# Designing a minibinder against a DUF1330 protein

The target was a DUF1330 domain-containing protein from Pseudomonadota, and the sequence used may be one domain of it. All structures and binding outcomes here were computed from modelled interfaces, and none was measured.

Target sequence: MLTKAYIIGNNTIIKKKEYAEYAAKVPQTLKKYNGRFLARGGDTVTLDGEPTGNRNVIIEFPSFEMAKAWYFSKEYQEVVHKRLHNADGYLLIAEGINDGE

Starting design: MDLIEEAERTLEDPAATEDERQAAFMYIFIRLWRRLSRGNDERARRLARRLVREYPDYYEEFIADEDIRRAFPLEELLEQ

Backbone model:
Amino acid sequence: MLTKAYIIGNNTIIKKKEYAEYAAKVPQTLKKYNGRFLARGGDTVTLDGEPTGNRNVIIEFPSFEMAKAWYFSKEYQEVVHKRLHNADGYLLIAEGINDGE
Amino acid sequence: MDLIEEAERTLEDPAATEDERQAAFMYIFIRLWRRLSRGNDERARRLARRLVREYPDYYEEFIADEDIRRAFPLEELLEQ
Repeated sequence: MLTKAYIIGNNTIIKKKEYAEYAAKVPQTLKKYNGRFLARGGDTVTLDGEPTGNRNVIIEFPSFEMAKAWYFSKEYQEVVHKRLHNADGYLLIAEGINDGE
Repeated sequence: MDLIEEAERTLEDPAATEDERQAAFMYIFIRLWRRLSRGNDERARRLARRLVREYPDYYEEFIADEDIRRAFPLEELLEQ
């Protein structure tokens, strides 16, 4: 039984057009790995703390291994520089839990 | 997780697909680029030079992106 995993991204966009090129390409890179967006740059309200960025992304994957394989895929690595150059922040993989699946 | 060591093993693995090896090369170079953008790092520079020498086709594909070429001095790195 596989525990789901989540990409959690928090970034501030610095160069909007260039970041948009990255953002437009990401959905195609997810298909082979069954990734799906759960949150993608919608409005946010900071409740406590000071987040480093204001654009939040959550992408669900069937497993930690699939999320990792997506990140290290040729398809994603071809475009990741557009995020790294044009936004400040982070991306991480978080292991989910097994509840009610 | 030793992600750089894992990427290095993939890059050197003849059983890996070409796409997997290209991705491993790009992963390593992106991390080296970030180290070099933070300041002078002679060890990172030496590793980058070695990877270009050993994998010239992967390097050429990496720098084909104009944004990468403009963002940091990869050519200057290799000329030193």

The 80-residue binder sat against a mostly helical face of the target. Along binder helix 2, Asp19, Gln22 and Ala23 gathered around target Lys74, and Met26 lay against target Gln77 and Glu78. Binder Tyr27 met target Tyr71, Phe72 and Gln77, while binder Trp33 and Arg34 reached target His85 and Leu84, respectively.

From the flanking helices, binder Leu3 rested on target Phe72 and binder Ile68 on target His81. Four salt bridges tied binder acids to target lysines: Glu6 to Lys68, Asp19 and Glu61 to Lys74, and Asp67 to Lys82. Each design was made from, and compared with, the best so far, called the baseline.

## Design 1

Met26 to Gln with Glu61 to Phe ranked worse than the starting design, which remained the baseline. No reliable bound structure emerged. Met26 had offered a flexible, nonpolar surface to target Gln77 and Glu78, and Glu61, in helix 4, had paired with target Lys74. Making the first polar and removing the charge of the second could each have contributed.

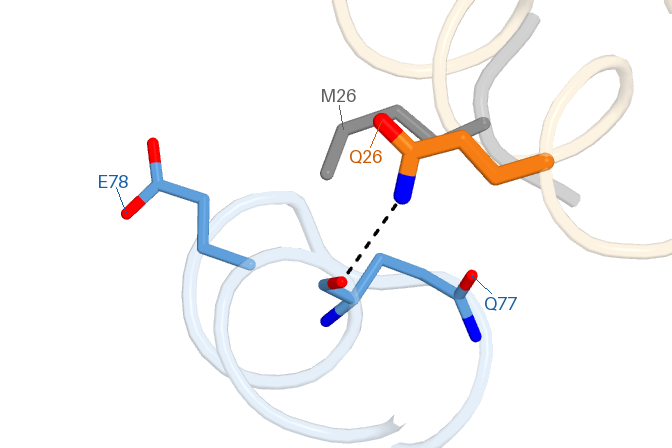
Met26 to Gln near target Gln77 and Glu78, with the old side chain gray, the new one orange and target residues blue. Dashes in these pictures mark polar contacts in a single prediction; the text follows the consensus of the predictions, so the two can differ.

## Design 2

Tyr27 to Phe and Ile68 to Leu scored about level with the baseline and were not kept. Phe27 covered the same target residues as tyrosine, Tyr71, Phe72 and Gln77, suggesting that the hydroxyl added little. Leu68, in helix 5, still rested on target His81. Binder Trp33 lost contact with target His85 at no apparent net cost.

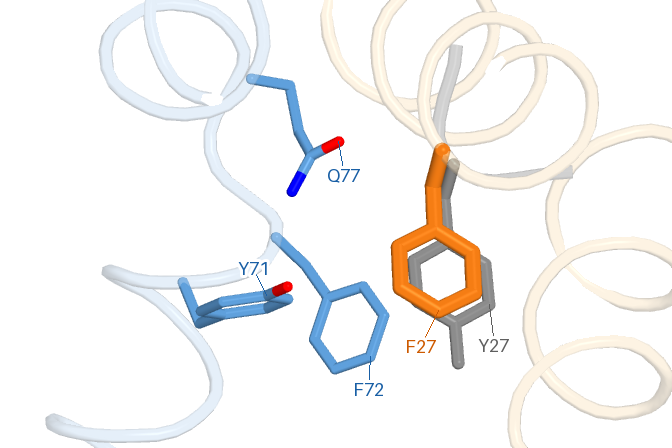
Tyr27 to Phe beside target Tyr71, Phe72 and Gln77.

## Design 3

With Glu18 to Asp and Asp67 to Ser, predicted binding was essentially unchanged, and the baseline stood. Neither acid at position 18 in helix 2 engaged the target steadily. Ser67, in helix 5, gave up the salt bridge to target Lys82 and only grazed it and His81. That charge pair therefore seemed dispensable, as exposed salt bridges often are.

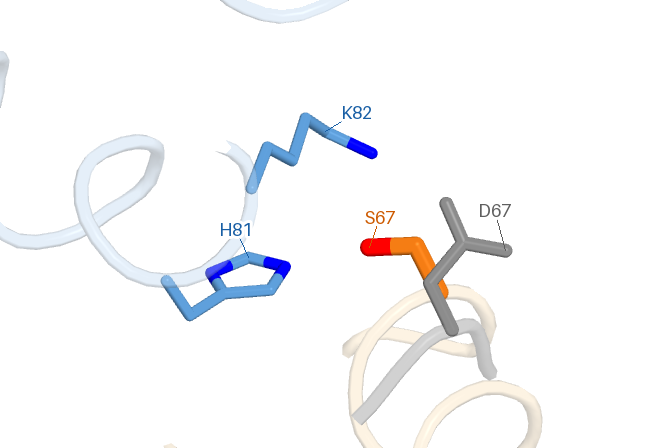
Asp67 to Ser near target His81 and Lys82, with the old binder overlaid on the new pose.

## Design 4

Ala23 to Gly together with Met26 to Ile was predicted to bind better and became the baseline. Ala23 had pressed against target Lys74, whereas glycine lay lightly along target residues 72 to 74 and Gln77. Ile26 kept the contact with target Gln77 but not Glu78. Binder Asp19 left target Lys74, pairing with target Lys32 and approaching the like-charged target Glu75.

Removing a methyl group may have let helix 2 settle more comfortably, although this design could not separate the two substitutions.

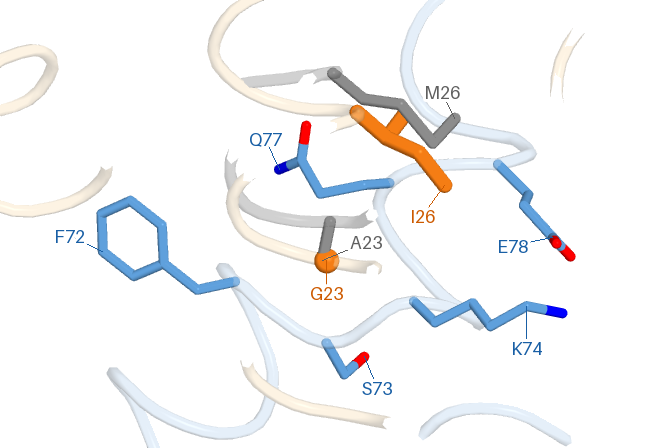
Met26 to Ile and Ala23 to Gly facing target Phe72, Ser73, Lys74, Gln77 and Glu78.

## Design 5

Ile68 to Ala, made alone, scored above the baseline and was carried forward. The smaller side chain only brushed target His81, where isoleucine had made full contact. Meanwhile binder Ile26 gained contact with target Glu78, and binder Asp67 came near the like-charged target Glu21. Since leucine had brought no evident gain here, reduced bulk plausibly allowed a better fit nearby.

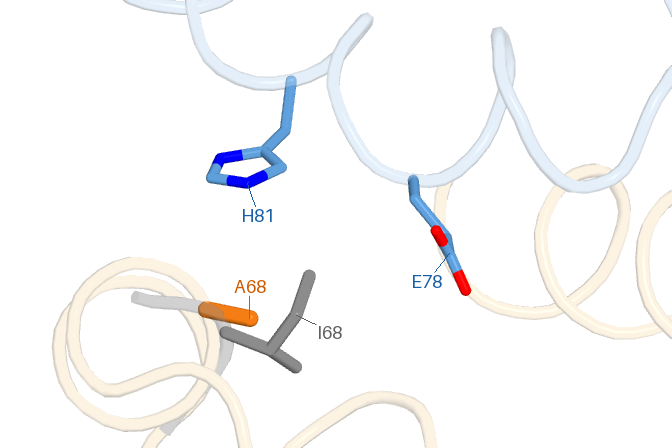
Ile68 to Ala with target Glu78 and His81.

## Design 6

Leu36 to Ala plus Glu79 to Arg ranked better, and both entered the baseline. Neither position 36 in helix 2 nor position 79 in the binder's tail had a steady target contact, before or after. A hydrogen bond appeared between binder Arg34 and target His85, but the contacts did not reveal how either substitution helped.

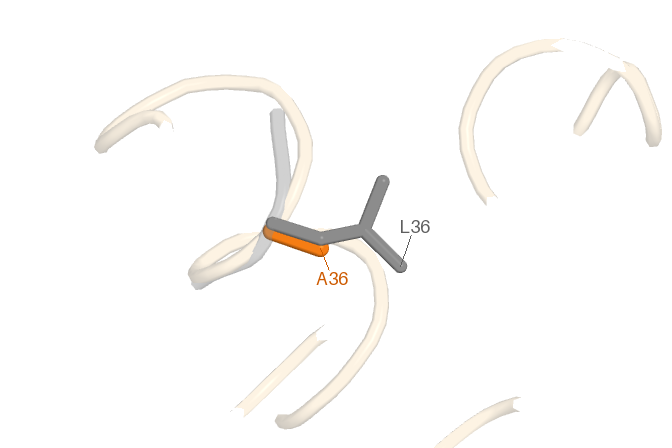
Leu36 to Ala, with no target residue near enough to be drawn.

## Design 7

Tyr27 to Phe, this time with Trp33 to Ala, left the ranking about the same and was not adopted. Phenylalanine again preserved all three of tyrosine's contacts. Trp33 had no steady target partner in this baseline, and neither did alanine, which probably explains why so large a ring could go. Binder Arg34 gained a hydrogen bond to the backbone of target Leu84, and binder Ala71 engaged target His81 and His85, while binder Asp19 slipped off target Lys74.

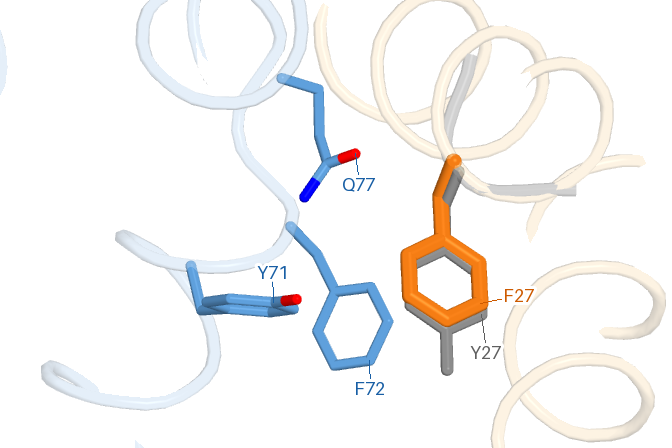
Tyr27 to Phe against target Tyr71, Phe72 and Gln77.

## Design 8

Phe62 to Val and Asp67 to Phe scored far below the baseline and were discarded. In helix 4, Val62 lost phenylalanine's light touch on target Glu78. Phe67 lay against target His85, abandoning the salt bridge to target Lys82. Hydrogen bonds from binder Arg31 to target Tyr71 and from binder Arg34 to target His85 vanished, though others formed to target Lys74 and Gln77.

Serine had been tolerated at 67, so the missing salt bridge was an unlikely sole cause. Added bulk there, or poorer helix packing around Val62, may have shifted the interface.

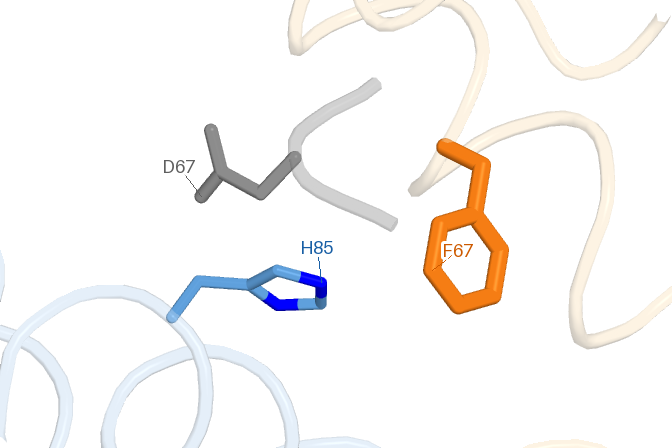
Asp67 to Phe near target His85, with the old binder overlaid on the new pose.

## Design 9

Ile26 to Trp combined with Tyr27 to His was predicted to bind far worse and was dropped. The binder could not be placed with confidence. These helix 2 neighbours had together covered target Tyr71, Phe72, Gln77 and Glu78. Tryptophan may have been too large, or histidine too polar for the aromatic patch.

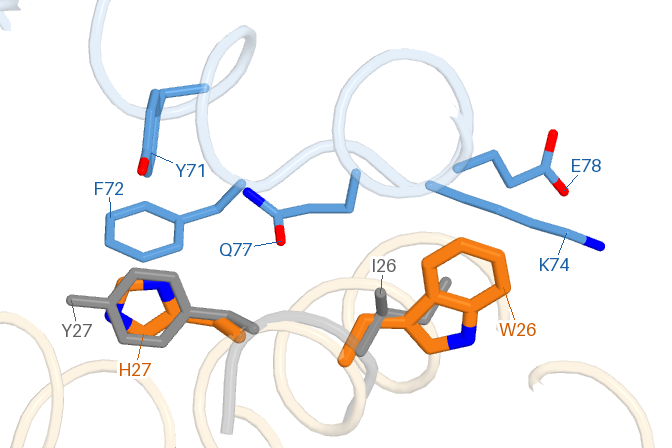
Tyr27 to His and Ile26 to Trp with target Tyr71, Phe72, Lys74, Gln77 and Glu78.

## Design 10

Glu6 to Ser with Phe62 to His ranked far worse, leaving the baseline in place. Ser6, in helix 1, lost the salt bridge to target Lys68. His62 did more at the interface than phenylalanine had, leaning on target Lys74 and hydrogen bonding to target Glu78. However, target Lys74 exchanged binder Glu61 for Asp19 as its salt-bridge partner. The new contacts apparently did not make up for the disrupted pairs or the loss of a nonpolar ring.

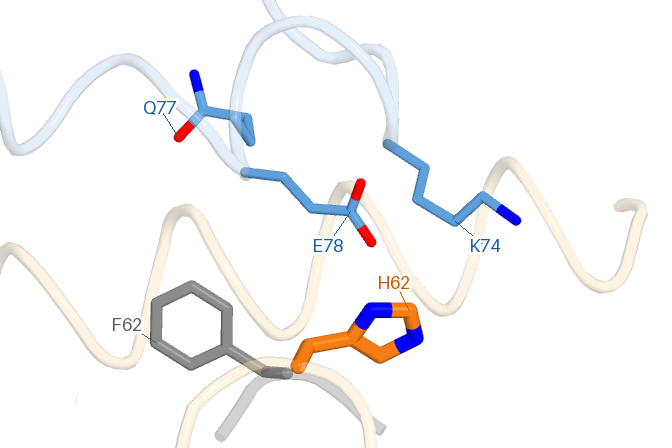
Phe62 to His beside target Lys74, Gln77 and Glu78.

## Design 11

Tyr27 to Arg and Glu61 to Lys were predicted to bind far worse and were not retained. Modelling gave no dependable complex. Arginine put a charge where a ring had met target Tyr71 and Phe72, and lysine reversed the charge that had attracted target Lys74. Either could have been damaging.

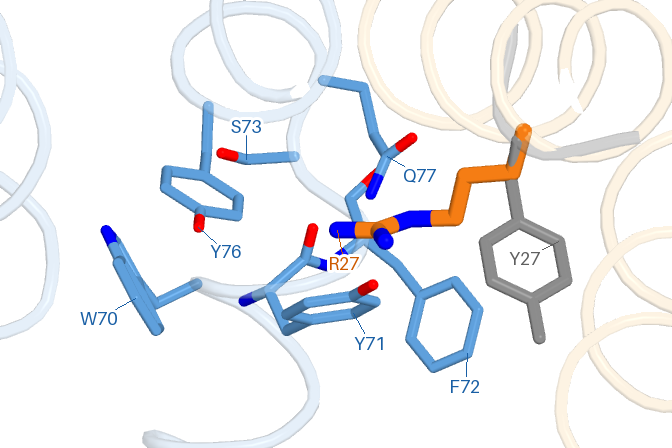
Tyr27 to Arg, overlaid on the earlier pose, with target Trp70, Tyr71, Phe72, Ser73, Tyr76 and Gln77.

## Design 12

Ile26 to Gln paired with Ala71 to Val scored far below the baseline and was set aside. The binding arrangement was again uncertain. Ala71, in helix 5, had skimmed target His81 and His85, where valine might have been crowded. Both designs with Gln26 had now lost a clear pose, hinting that target Gln77 and Glu78 preferred a nonpolar partner there, though each carried a second substitution.

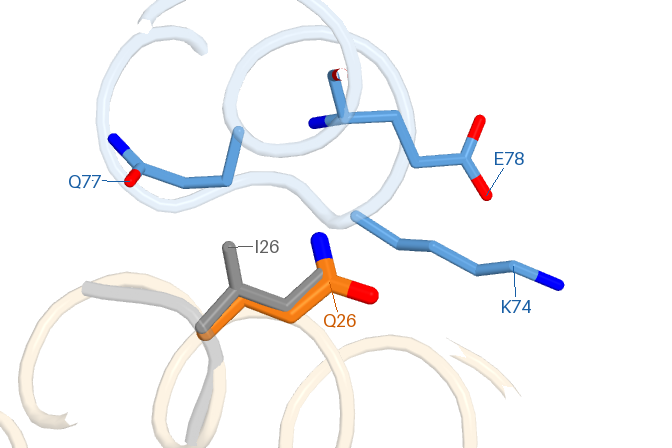
Ile26 to Gln near target Lys74, Gln77 and Glu78.

## Design 13

Gly23 to Ala, a lone reversion, ranked worse, so glycine stayed. The restored methyl group pressed on target Lys74 and Gln77. Binder Asp19 regained its salt bridge to Lys74 and moved clear of target Glu75, yet these attractive-looking changes did not compensate. The result isolated a preference for glycine, probably because helix 2 passed very close to the target here.

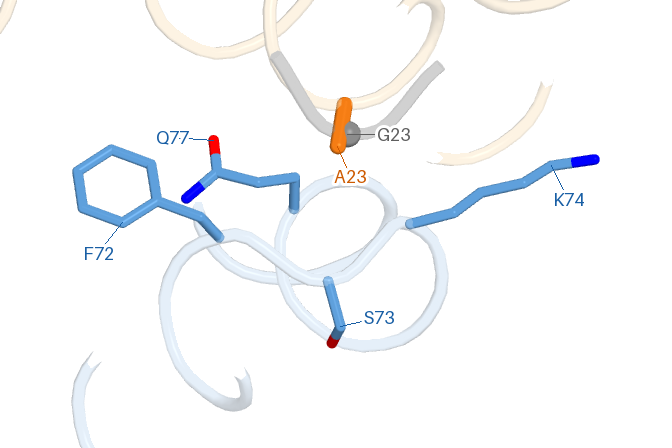
Gly23 to Ala facing target Phe72, Ser73, Lys74 and Gln77.

## Design 14

Gly23 to Tyr with Glu61 to Pro ranked far worse and was rejected. No convincing pose was found. Tyrosine was unlikely to fit where even alanine was disfavored. Proline also removed the acid that paired with target Lys74 and could have distorted helix 4.

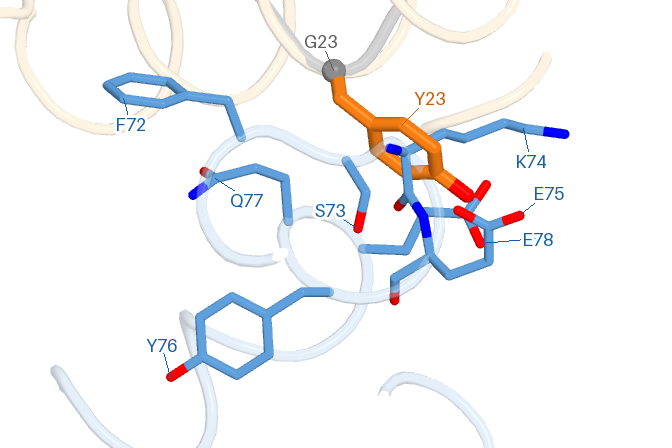
Gly23 to Tyr, overlaid on the earlier pose, with target residues Phe72 through Glu78.

## Design 15

Leu3 to Tyr and binder Phe72 to Ile scored far below the baseline, which was kept. Tyr3 still rested on the target's own Phe72, as leucine had. In the binder loop after helix 5, Ile72 lost the ring's contacts with target His81 and His85. The hydrogen bond from binder Arg34 to His85 went too, while binder Asp67 found target Lys25. Uncovering the histidines was the more visible loss, but a cost from Tyr3 could not be excluded.

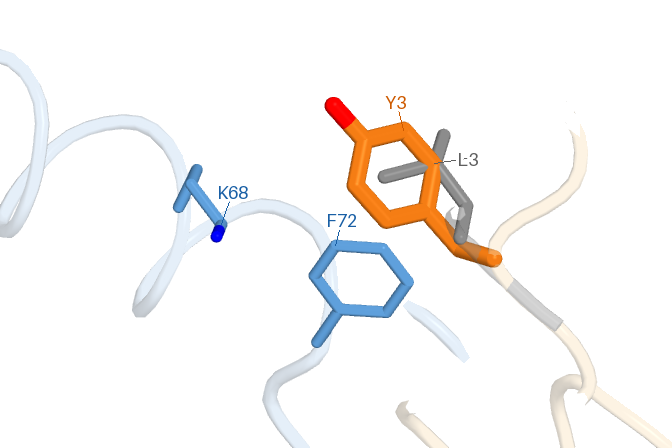
Leu3 to Tyr near target Lys68 and Phe72.

## Design 16

Ile26 to Leu together with Ile30 to Gln was predicted to bind better and became the new baseline. Leu26 maintained contact with target Gln77 and Glu78. One helical turn along, Ile30 had only skirted target Gln77, Val80, His81 and Leu84, whereas Gln30 hydrogen bonded to both the side chain and backbone of Gln77. An amide can donate and accept hydrogen bonds, which plausibly suited this partner. The bond between binder Arg34 and target His85 was lost despite the overall gain.

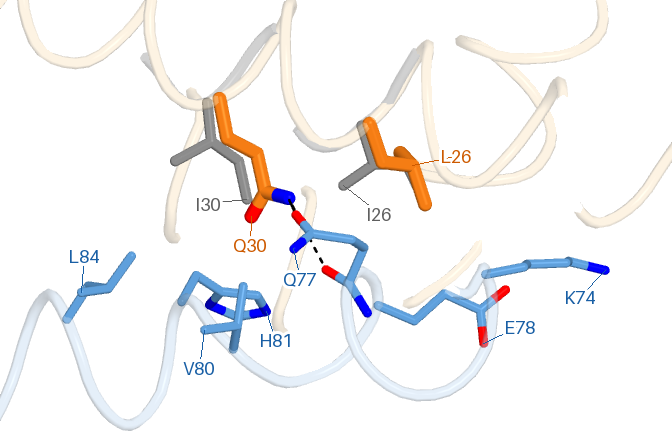
Ile26 to Leu and Ile30 to Gln with target Lys74, Gln77, Glu78, Val80, His81 and Leu84.

## Design 17

Tyr27 to Val plus Arg34 to Thr ranked about even with the baseline and went no further. Val27 kept target Phe72 and Gln77 but no longer reached Tyr71, and binder Glu6 gained contact with target Phe72. An aromatic ring thus appeared unnecessary at 27 in this setting. Arg34 had only grazed target Leu84 and His85, so Thr34, still just reaching His85, had little to lose.

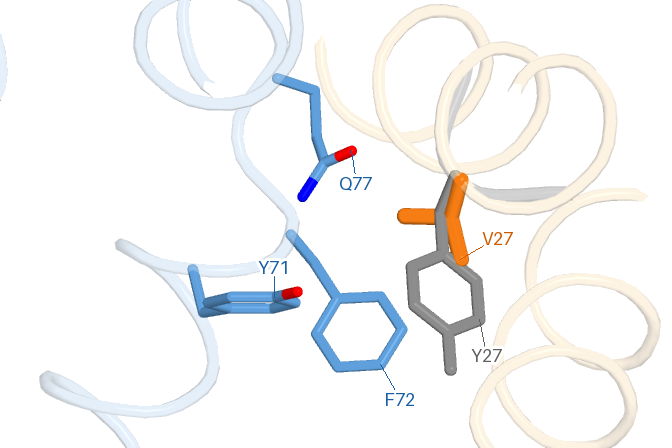
Tyr27 to Val beside target Tyr71, Phe72 and Gln77.

## Design 18

Leu26 to Ile, on its own, was predicted to bind far worse, and leucine was retained. Isoleucine touched target Gln77 but lost Glu78. It branches closer to the backbone than leucine and may have fitted poorly beside Gln30. Earlier baselines had accommodated Ile26 alongside Ile30, so the preference probably depended on that neighbour.

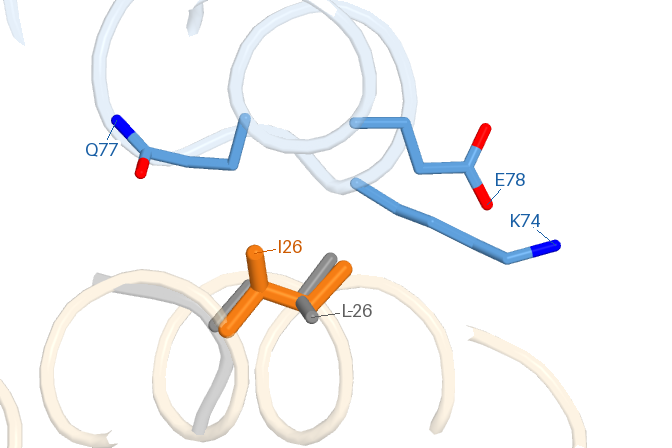
Leu26 to Ile near target Lys74, Gln77 and Glu78.

## The resulting binder and what the target favors

Design 16 was the best overall. It ranked far better than the start and had a confidently predicted interface.

Final sequence: MDLIEEAERTLEDPAATEDERQGAFLYIFQRLWRRASRGNDERARRLARRLVREYPDYYEEFIADEDARRAFPLEELLRQ

It carried six substitutions: Ala23 to Gly, Met26 to Leu, Ile30 to Gln, Leu36 to Ala, Ile68 to Ala and Glu79 to Arg.

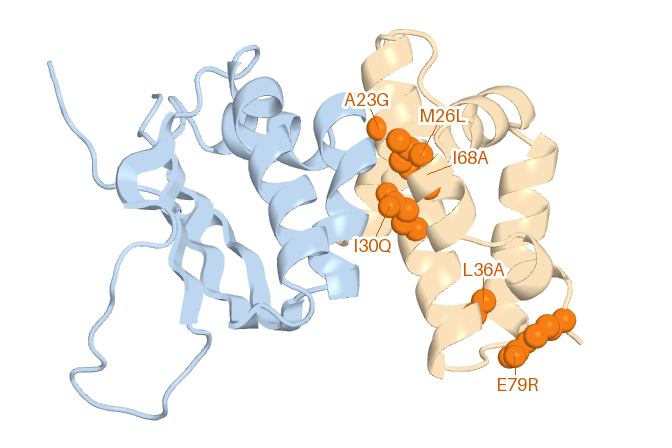
The final complex, with the target pale blue, the binder pale orange and side chains that differ from the start as orange spheres.

The predictions favored a close fit of binder helix 2 around target Gln77. That meant glycine at 23, leucine at 26 against target Gln77 and Glu78, and a hydrogen-bonding glutamine at 30, whose benefit was seen only together with Leu26. Position 27 accepted tyrosine, phenylalanine or valine against target Phe72.

Around this core, they favored a small alanine at binder 68, with the binder's Phe62 and Phe72 covering target His81 and the latter also reaching His85. The best design kept binder Leu3 on target Phe72, and acids at 6 and 61 for target Lys68 and Lys74. Support for these retained residues came only from paired substitutions. Binder Trp33, Arg34 and Asp67 appeared replaceable by smaller residues.

The clearest things to avoid, by prediction, were even a methyl group at 23 and isoleucine at 26 beside Gln30. Less certainly, the models disfavored glutamine or tryptophan at 26, histidine or arginine at 27, a bulky ring at 67, and loss of the acid at 61.